Mutating a minibinder against a phosphoadenosine phosphosulfate reductase family protein

The starting design is a 63-residue helical minibinder. Its target is a phosphoadenosine phosphosulfate reductase family protein from Enterobacterales, possibly just one domain of it. Every structure and binding outcome here comes from computer prediction, not from measurement.

Target sequence: MEKTKEPMVVSFSFGKSSAFLCDFLIQNYADQFELYFVFANTGLEHEETLIFGDKCDKLFGLNVVWLEGITSPIPGVGMRHKIVNFETAARNGEPFEQLISVEGIPNVSRQKCSDYLKTQTIRSWMREKGLARRGWSAKTAIGMRADEPERADMDKASTKRYNLVYPLCHWGSFDKQDVNNFWDEMPFNLNIPPPIMATVKRASKRATQSSISSPMSTLSGLRGIGRWNRSTAWSKLSTATHGGVVSAIPIS

Starting binder sequence: MTEEELFALLRRVKRELGPGKGLSAERALEIARELGLSEEDQDRFVAMNAKAERTRLTYASRL

The predicted pose of the binder on its target:
């Protein structure tokens, strides 16, 4: 019996856990799902993150679709998107700054704004591809590990609204050690910047937390912000053609 | 070939064999020969496959 494959969008944030998710799905589930790997670029990513994502795309054969959000100042016009690539991807925060300039978001954390931008960008692309419409959405896979704290607590409303699935957590119970073990076997890896960059990001989060302990009302000004604050949850779909380093060779 | 080029080749081979399929050392060697790899790259390809198979089996035990 022939079967059509169910579509699945894979949010590839260009992080190690989401990259592991991508390879896990394409290696084991490509006969069950038509997989779309998508990255939503805010323009705020470290250059090494972009390099790593580009390598994963080429070496795992993902055909990643690189997206950037386009925020409209016109009321009623939702997030749109454009397709970019490694060379044309914004690196100076342009999509993020456009969102901020249009939405006017005082006191909302940069993380929440970033997560919103990524989510809405991917949803815009999904609508254009016929992967989302009123009353239906293709699954979106998120690279949440089994050991991660669930501060948003897989909010049933947002999970249902966006049809989210968490294969690392729920299908194989893969934790950080499993992800690290996977990357120990790879011929390439993410070149994480020195701890100074990590410290800056944690300091920014702490300052945001201490200054924003009250601002649930501040979030009400963002268009349709749902239950999200996991920046790694929203980053990938692939529609790109090949990009492999090695010429195509027929199999066995 | 570079290690990255060999890795990409191995990943393509595994995708063409089908999701979740194993690849024996003997079959990997046959494929490397059919692809025209040098003897050095054949050995590297087989070794790389052995690592990939250990990872595959570890993850298969979780499903």
């Amino acid at each position: 019996m022939e079967k059509t494959k169910e579509p699945m969008v894979v949010s590839f944030s260009f992080g190690k856990s989401s990259a592991f998710l991508c390879d896990f799905l394409i290696q084991n589930y490509a006969d069950q799902f038509e997989l779309y790997f998508v990255f939503a670029n805010t323009g705020l990513e470290h250059e090494e993150t972009l390099i790593f994502g580009d390598k994963c795309d080429k070496l795992f054969g993902l055909n990643v679709v690189w997206l950037e959000g386009i925020t409209s100042p016109i009321p009623g016009v939702g997030m749109r998107h454009k397709i970019v690539n490694f060379e044309t991807a914004a690196r100076n925060g342009e999509p993020f700054e456009q969102l901020i300039s249009v939405e006017g978001i005082p006191n909302v954390s940069r993380q929440k704004c970033s997560d919103y931008l990524k989510t809405q960008t991917i949803r815009s692309w999904m609508r254009e591809k016929g992967l989302a419409r009123r009353g239906w959405s293709a699954k979106t896979a998120i690279g949440m590990r089994a050991d991660e704290p669930e501060r948003a607590d897989m909010d049933k409303a947002s999970t249902k609204r966006y049809n989210l699935v968490y294969p690392l957590c729920h299908w194989g119970s893969f934790d950080k050690q499993d992800v690290n073990n996977f990357w120990d076997e790879m011929p390439f890896n993410l070149n994480i910047p020195p701890p100074i960059m990590a410290t800056v990001k944690r300091a920014s989060k702490r300052a945001t937390q201490s200054s924003i302990s009250s601002p649930m009302s501040t979030l009400s000004g963002l268009r349709g912000i749902g239950r999200w604050n996991r920046s790694t949850a929203w980053s990938k779909l692939s529609t790109a053609t090949h990009g492999g380093v090695v010429s195509a060779i027929p199999i066995s | 070939m570079t290690e990255e080029e060999l890795f990409a080749l191995l990943r393509r081979v595994k995708r063409e064999l089908g999701p979740g399929k194993g690849l024996s050392a003997e079959r990997a060697l046959e494929i490397a020969r059919e692809l025209g790899l040098s003897e050095e790259d054949q050995d590297r390809f087989v070794a790389m496959n052995a690592k990939a198979e250990r990872t595959r089996l570890t993850y298969a035990s979780r499903l």

The binder sits mainly on its first and third helices. On helix 1, Phe7 lies against target Leu59, Phe60, Met186 and Pro187, while Glu4 and Arg11 form salt bridges with target Lys55 and Asp23. The following loop, with Pro19 and Gly20, meets the target around Gln27 to Asp31. On helix 3, Tyr59 rests on target Phe20 and Phe174, and Arg62 reaches target Asp178. Each round mutates the binder's parent sequence, the best design so far, and is compared with it.

Round 1 makes Glu3Arg/Arg12Lys, and the variant ranks far worse. In the parent, Glu3 leans on target Pro187 and Arg12 hydrogen bonds to the backbone of target Ser247. The variant cannot be placed reliably on the target, so there are no new contacts to explain the drop or assign it to either mutation.

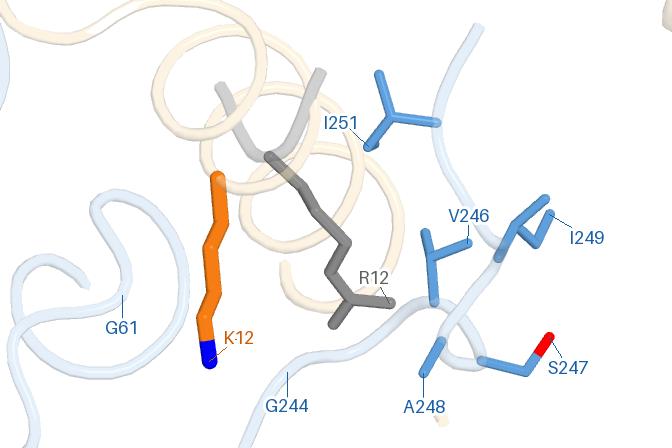
Arg12Lys near target Ser247, with the variant laid onto the earlier pose, the old side chain gray, the new one orange and target residues blue. Throughout, dashed lines are the polar contacts of just the one model drawn; the text follows the consensus of the predictions, so the two can differ.

Round 2 tries Glu16Ala/Leu17Ile, and the predicted effect is positive. Glu16 lay against target Ile251, which Leu17 only grazed; neither replacement holds a steady contact. The binder shifts, Arg15 gains a hydrogen bond to the backbone of target Gly61, and Thr55 settles on target Phe182, while Lys51 loses its salt bridge with target Glu185. The benefit may therefore come from reseating the binder. This variant becomes the parent sequence.

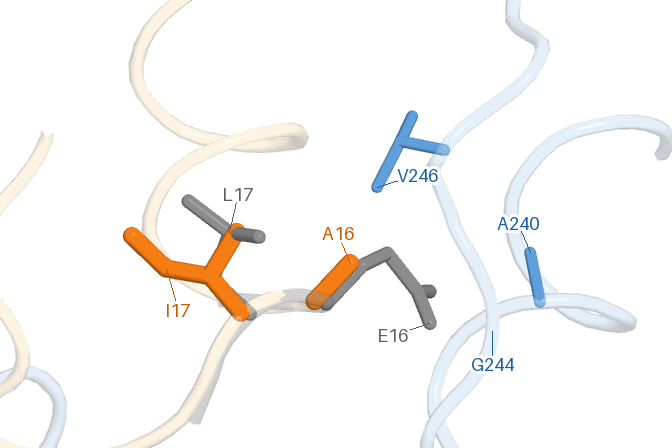
Glu16Ala/Leu17Ile with target Ala240, Gly244 and Val246, the old binder laid onto the new pose.

In round 3, Glu5Asp/Pro19Gly is computed to be unfavorable. Position 5 has no stable target contact either way. Pro19 fitted against target Asn28, Ala30 and Asp31, whereas glycine only skims that stretch. The pose moves, and although Phe7 and Arg11 add contacts, helix 3 loses links to target Asp23, Phe182 and Glu185. Proline's ring probably supplies both contact surface and loop stiffness.

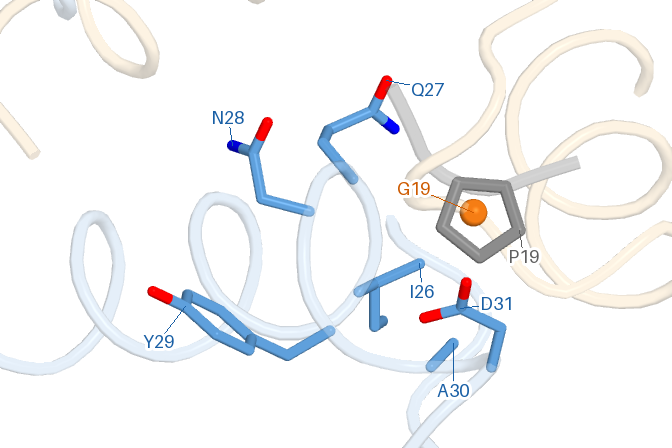
Pro19Gly beside target residues Ile26 through Asp31.

Thr58Val/Arg62Leu, in round 4, ranks far worse. Thr58 only brushed target Phe174, and valine has no lasting contact. Arg62 hydrogen bonded to the backbone of target Gly172 and Ser173 and formed a salt bridge with target Asp178. Leucine can do neither and keeps only the contact with Phe174. The binder also shifts, breaking the salt bridge from Arg54 to target Glu185. Losing Arg62's polar network is the likelier cause.

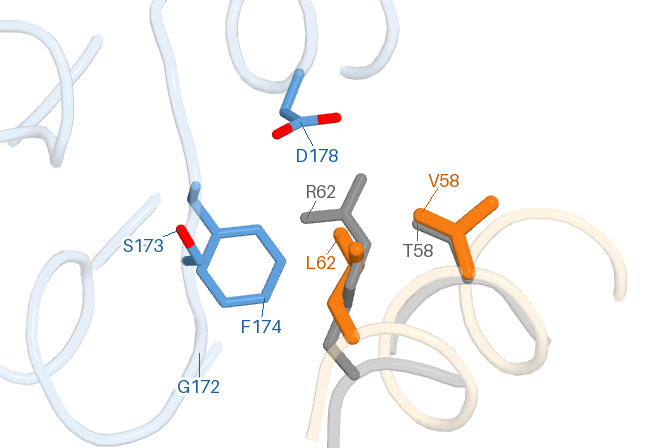
Arg62Leu and Thr58Val near target Gly172, Ser173, Phe174 and Asp178.

Round 5 introduces Gly20Ser/Leu63Arg, with a strongly negative predicted effect. Gly20 made a backbone-to-backbone hydrogen bond with target Gln27, which serine trades for a bond to target Asp31. At the binder's C-terminus, arginine keeps Leu63's contacts with target Asn28 and Tyr29 but leaves target Phe24, an aromatic surface better suited to leucine. Tyr59 also loses its hydrogen bond to target Asp23. Either mutation could be responsible.

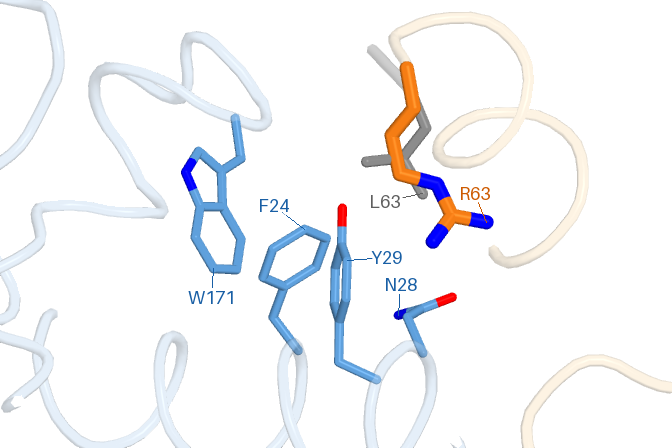
Leu63Arg among target Phe24, Asn28, Tyr29 and Trp171.

For round 6 the mutations are Arg12Val/Arg62Tyr, computed to be highly unfavorable. In this parent, position 12 has no steady hold on the target, nor does it gain one. Tyr62 still lies against target Gly172 and Phe174, but the backbone hydrogen bonds and the salt bridge to target Asp178 disappear. Filling this site without a positive charge and arginine's hydrogen bond donors appears insufficient.

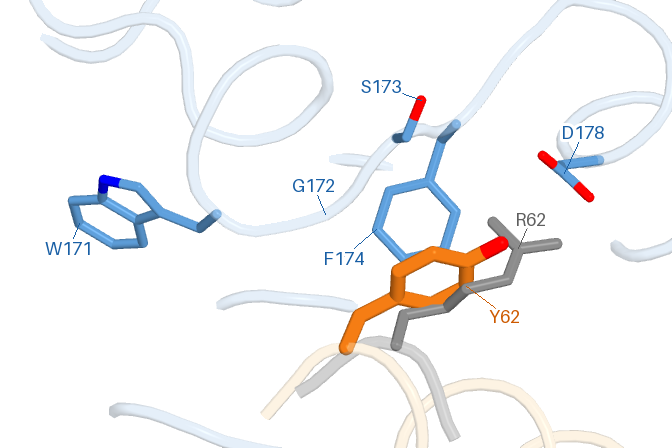
Arg62Tyr beside target Trp171 through Phe174 and Asp178.

Round 7 brings Lys14Tyr/Ile17Leu, which ranks better. Tyrosine, like the lysine before it, makes only glancing contact with target Gln27. Position 17 returns to its original leucine and stays off the interface. The contacts do not explain the gain, which might arise within the binder itself. Both mutations enter the parent sequence.

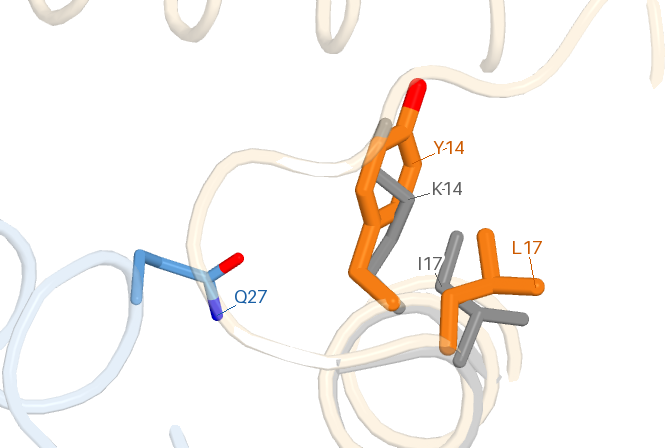
Lys14Tyr/Ile17Leu with target Gln27.

With Tyr14Phe/Gly20Ala in round 8, the predicted effect is sharply negative. Phe14 sits more firmly on target Gln27 than tyrosine did, but Ala20 no longer makes the backbone hydrogen bond to that residue. The pose shifts, Pro19 leaves target Asn28, and the polar links from Arg15 to target Phe60 and from Arg54 to target Glu185 break. As in round 5, losing the loop's backbone bond accompanies a large drop.

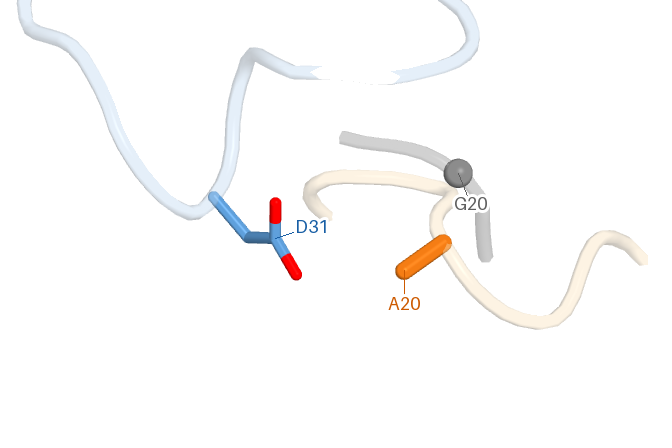
Gly20Ala near target Asp31, the old binder laid onto the new pose.

Round 9 tests Thr55Ser/Arg62Val, and it ranks far below the parent. Serine lacks threonine's methyl group and only skims target Phe182, where Thr55 rested. Val62 touches target Gly172 and Phe174 but has none of arginine's polar bonds. The binder moves, and both Gly20's backbone bond and Tyr59's contact with target Gln27 are lost. Both mutations plausibly weaken the seating of helix 3.

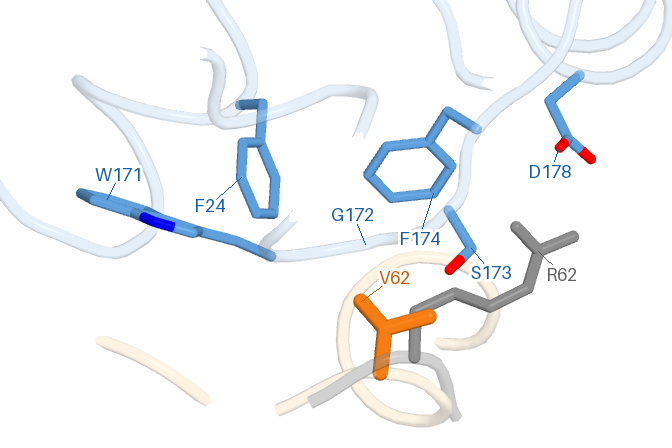
Arg62Val with target Phe24, Trp171 through Phe174, and Asp178.

Glu4Asp/Tyr59Lys follows in round 10 and is computed to be very unfavorable. Asp4 preserves the salt bridge with target Lys55 and the contact with target Leu59. Tyr59 lay among target Phe20, Phe24, Gln27, Asn28 and Phe174, hydrogen bonding to Asp23 and the Phe24 backbone. Lysine still reaches the phenylalanines, forms a salt bridge with Asp23 and hydrogen bonds to Gln27. These bonds apparently cannot make up for replacing a broad ring with a thin, charged chain in an aromatic pocket.

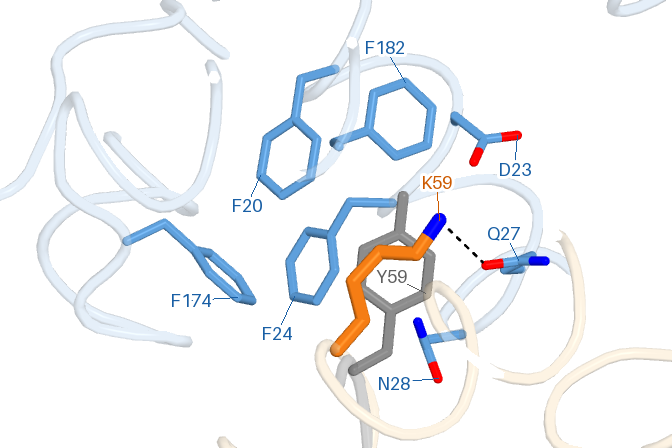
Tyr59Lys with target Phe20, Asp23, Phe24, Gln27, Asn28, Phe174 and Phe182.

Round 11 combines Arg15Thr/Arg62Tyr and ranks far worse. Arg15 lay on target Ile26 and hydrogen bonded to the backbone of target Phe60 and Gly61; the short threonine keeps none of this. Ala8 also leaves target Leu59. Tyr62 again offers surface contact without arginine's polar bonds. Since round 6 fell heavily with Arg15 intact, this result says little about position 15 alone.

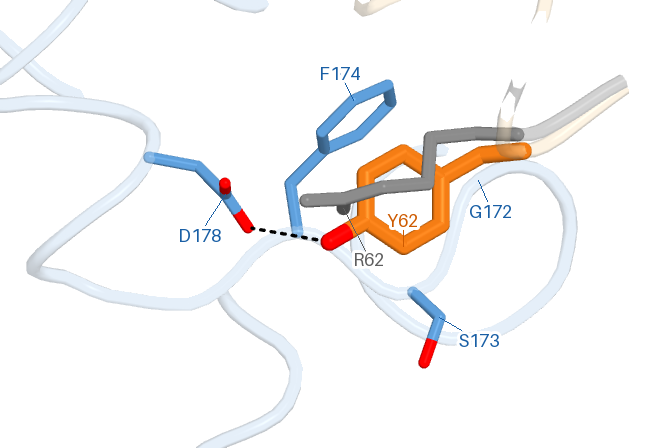
Arg62Tyr against target Gly172, Ser173, Phe174 and Asp178.

In round 12, Gly20Arg/Thr58Val is computed to be favorable. Arg20 retains the backbone hydrogen bond with target Gln27, lies along target Asn28 and bonds to its backbone, and forms a salt bridge with target Asp31. Val58 just grazes target Phe174, as threonine did, so arginine is the probable source of the gain. Position 20 evidently need not be glycine: unlike serine and alanine, arginine keeps the backbone bond and is long enough to add more. The pair is carried forward as the parent sequence.

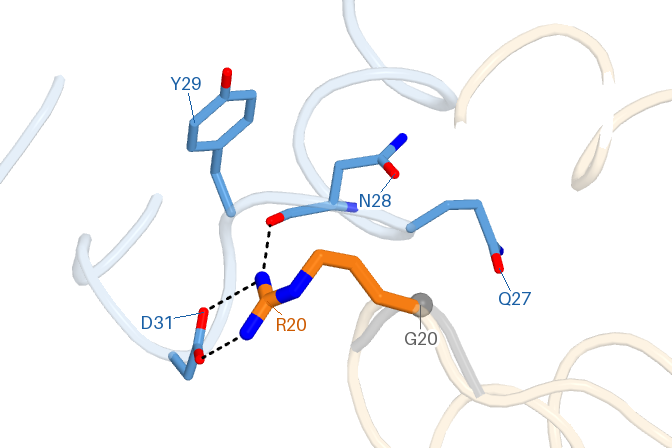
Gly20Arg with target Gln27, Asn28, Tyr29 and Asp31, the old binder laid onto the new pose.

Round 13 makes Phe7Leu/Lys51Arg, and the predicted effect is heavily negative. Phe7 covered the hydrophobic patch of target Leu59, Phe60, Met186 and Pro187, and Lys51 lay against target Glu185. Neither replacement keeps a stable contact. The pose changes, and Thr55 and Tyr59 lose interactions too. Leucine may be too small for the patch, though the two mutations are not separated.

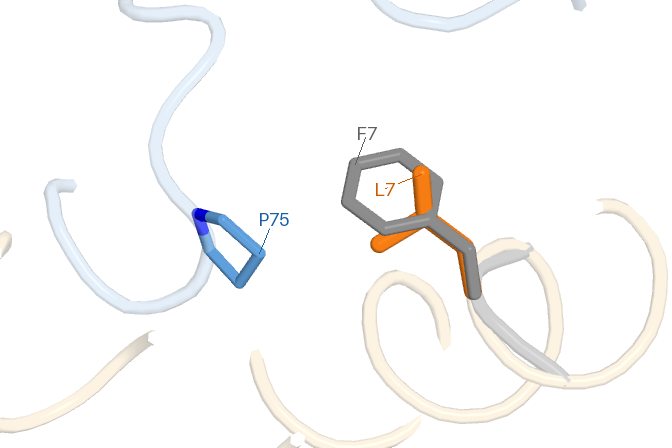
Phe7Leu with target Pro75, the old binder laid onto the new pose.

Tyr59Asn/Leu63Phe, in round 14, ranks worse. Asn59 still touches target Phe20 and Phe174 but gives up Phe24, Gln27, Asn28 and the hydrogen bond to Asp23. Phe63 meets target Phe24 and Asn28 just as leucine did. The binder shifts, with Arg54 and Thr55 leaving target Glu185 and Phe182. A small polar side chain at position 59 seems to underfill the pocket.

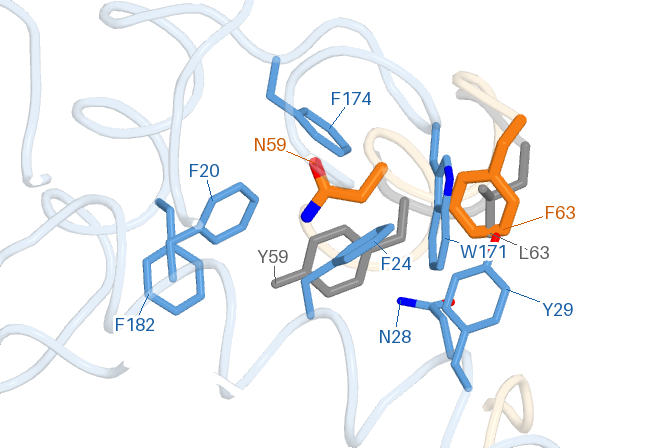
Tyr59Asn/Leu63Phe among target Phe20, Phe24, Asn28, Tyr29, Trp171, Phe174 and Phe182.

Round 15 tries Glu4His/Arg15Glu, and the predicted effect is roughly neutral. His4 stays against target Lys55 and Leu59 without the salt bridge. Glu15 loses arginine's contact with target Ile26 and its backbone hydrogen bonds. As the pose adjusts, Ala8 leaves target Leu59, while Tyr59 gains contact with target Asp23 and a bond to the backbone of target Phe24. The lost polar links appear dispensable, or are offset by these gains. The parent is kept.

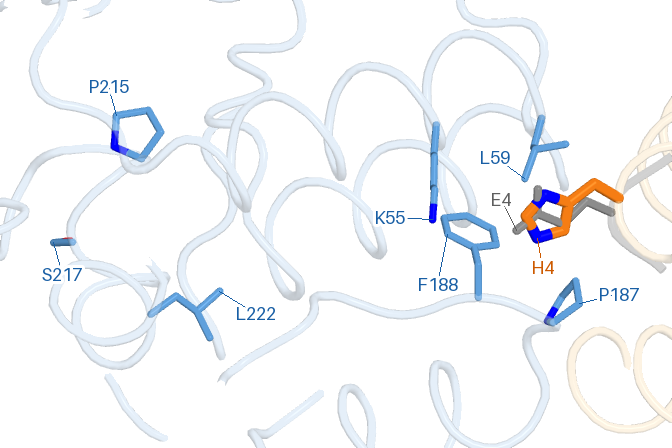
Glu4His near target Lys55, Leu59, Pro187 and Phe188.

For Glu3Asp/Pro19Gln in round 16, the predicted effect is negative. The shorter Asp3 hardly reaches target Pro187. Gln19 lies against target Gln27 instead of proline's partners Asn28, Ala30 and Asp31. The binder moves, Glu4 and Ala8 come off target Leu59, and Arg15 comes off target Ile26. Together with round 3, this suggests that proline helps position the loop and the helix before it.

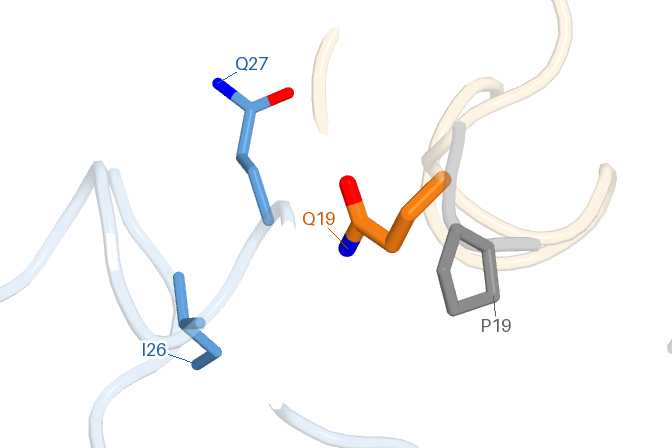
Pro19Gln beside target Ile26 and Gln27, the old binder laid onto the new pose.

Round 17 introduces Ala8Gly/Tyr59Phe, which ranks about level with the parent. Without alanine's methyl group, Gly8 only brushes target Leu59. Phe59 loses the hydrogen bond to target Asp23 and the contact with Asn28, but keeps the rest of the pocket and adds target Phe182. In the shifted pose, Phe7 also reaches target Phe188. Set beside lysine and asparagine, this implies that the ring at position 59 matters more than the hydroxyl. The parent stays.

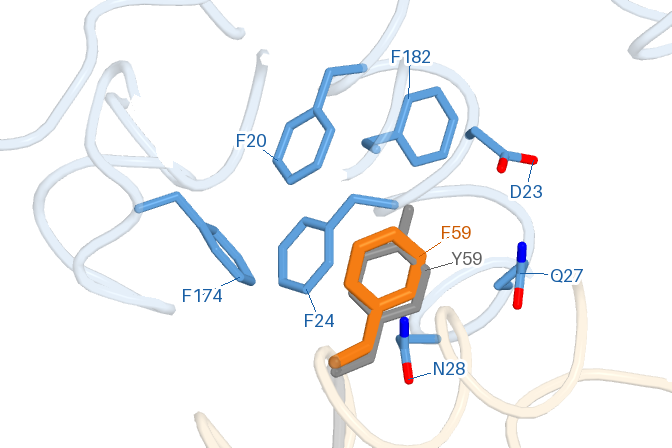
Tyr59Phe with target Phe20, Asp23, Phe24, Gln27, Asn28, Phe174 and Phe182.

In round 18, Arg54Tyr/Thr55Trp is computed to make little difference. Tyr54 gives up the salt bridge with target Glu185. Trp55 extends threonine's contact with target Phe182 to Phe20, Asp178 and Asn181, and hydrogen bonds to Glu185. The pose shifts, bringing Phe7 to target Phe188 but taking Glu3 off target Pro187 and Lys51 off Glu185. Gains and losses may cancel, and the parent is retained.

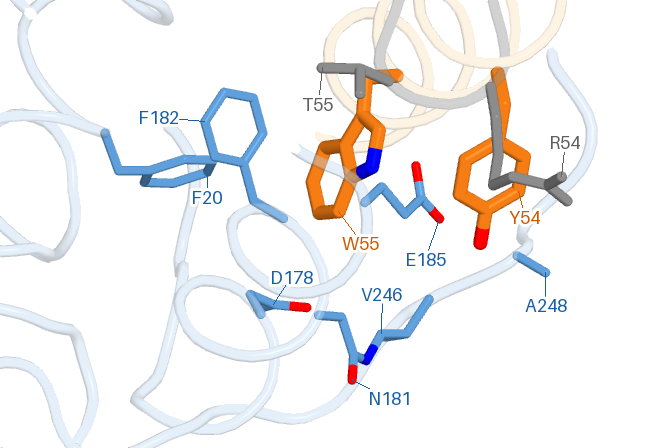
Thr55Trp/Arg54Tyr near target Phe20, Asp178, Asn181, Phe182 and Glu185.

The best design overall is the round 12 variant, which differs from the start by Lys14Tyr/Glu16Ala/Gly20Arg/Thr58Val. It ranks far better than the starting design, and its interface is predicted with confidence.

Final binder sequence: MTEEELFALLRRVYRALGPRKGLSAERALEIARELGLSEEDQDRFVAMNAKAERTRLVYASRL

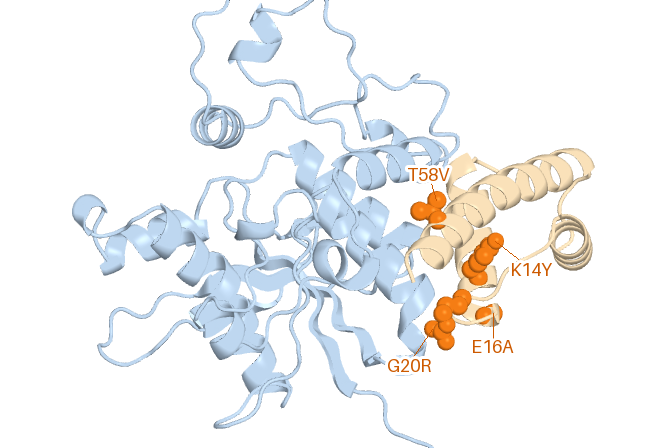
The whole final complex, with the target pale blue, the binder pale orange and side chains that differ from the start as orange spheres.

Because mutations came in pairs, the lessons for single positions are inferences. The predictions favor aromatic side chains at two binder positions: phenylalanine at 7, over target Leu59, Phe60, Met186 and Pro187, and tyrosine or phenylalanine at 59, among target Phe20, Phe24 and Phe174. They favor arginine at 62, bonded to target Asp178 and the nearby backbone, and a loop with Pro19 and Arg20 that keeps the backbone bond to target Gln27 and reaches Asp31.

Supporting contacts come from threonine or tryptophan at 55 on target Phe182 and a hydrophobic residue at 63 on target Phe24. Arg11 pairs with target Asp23 but was never varied, while positions 4, 8, 15 and 54 appear more tolerant. The predictions argue against an uncharged residue at 62, lysine or asparagine at 59, leucine at 7, replacing Pro19, and serine or alanine at 20.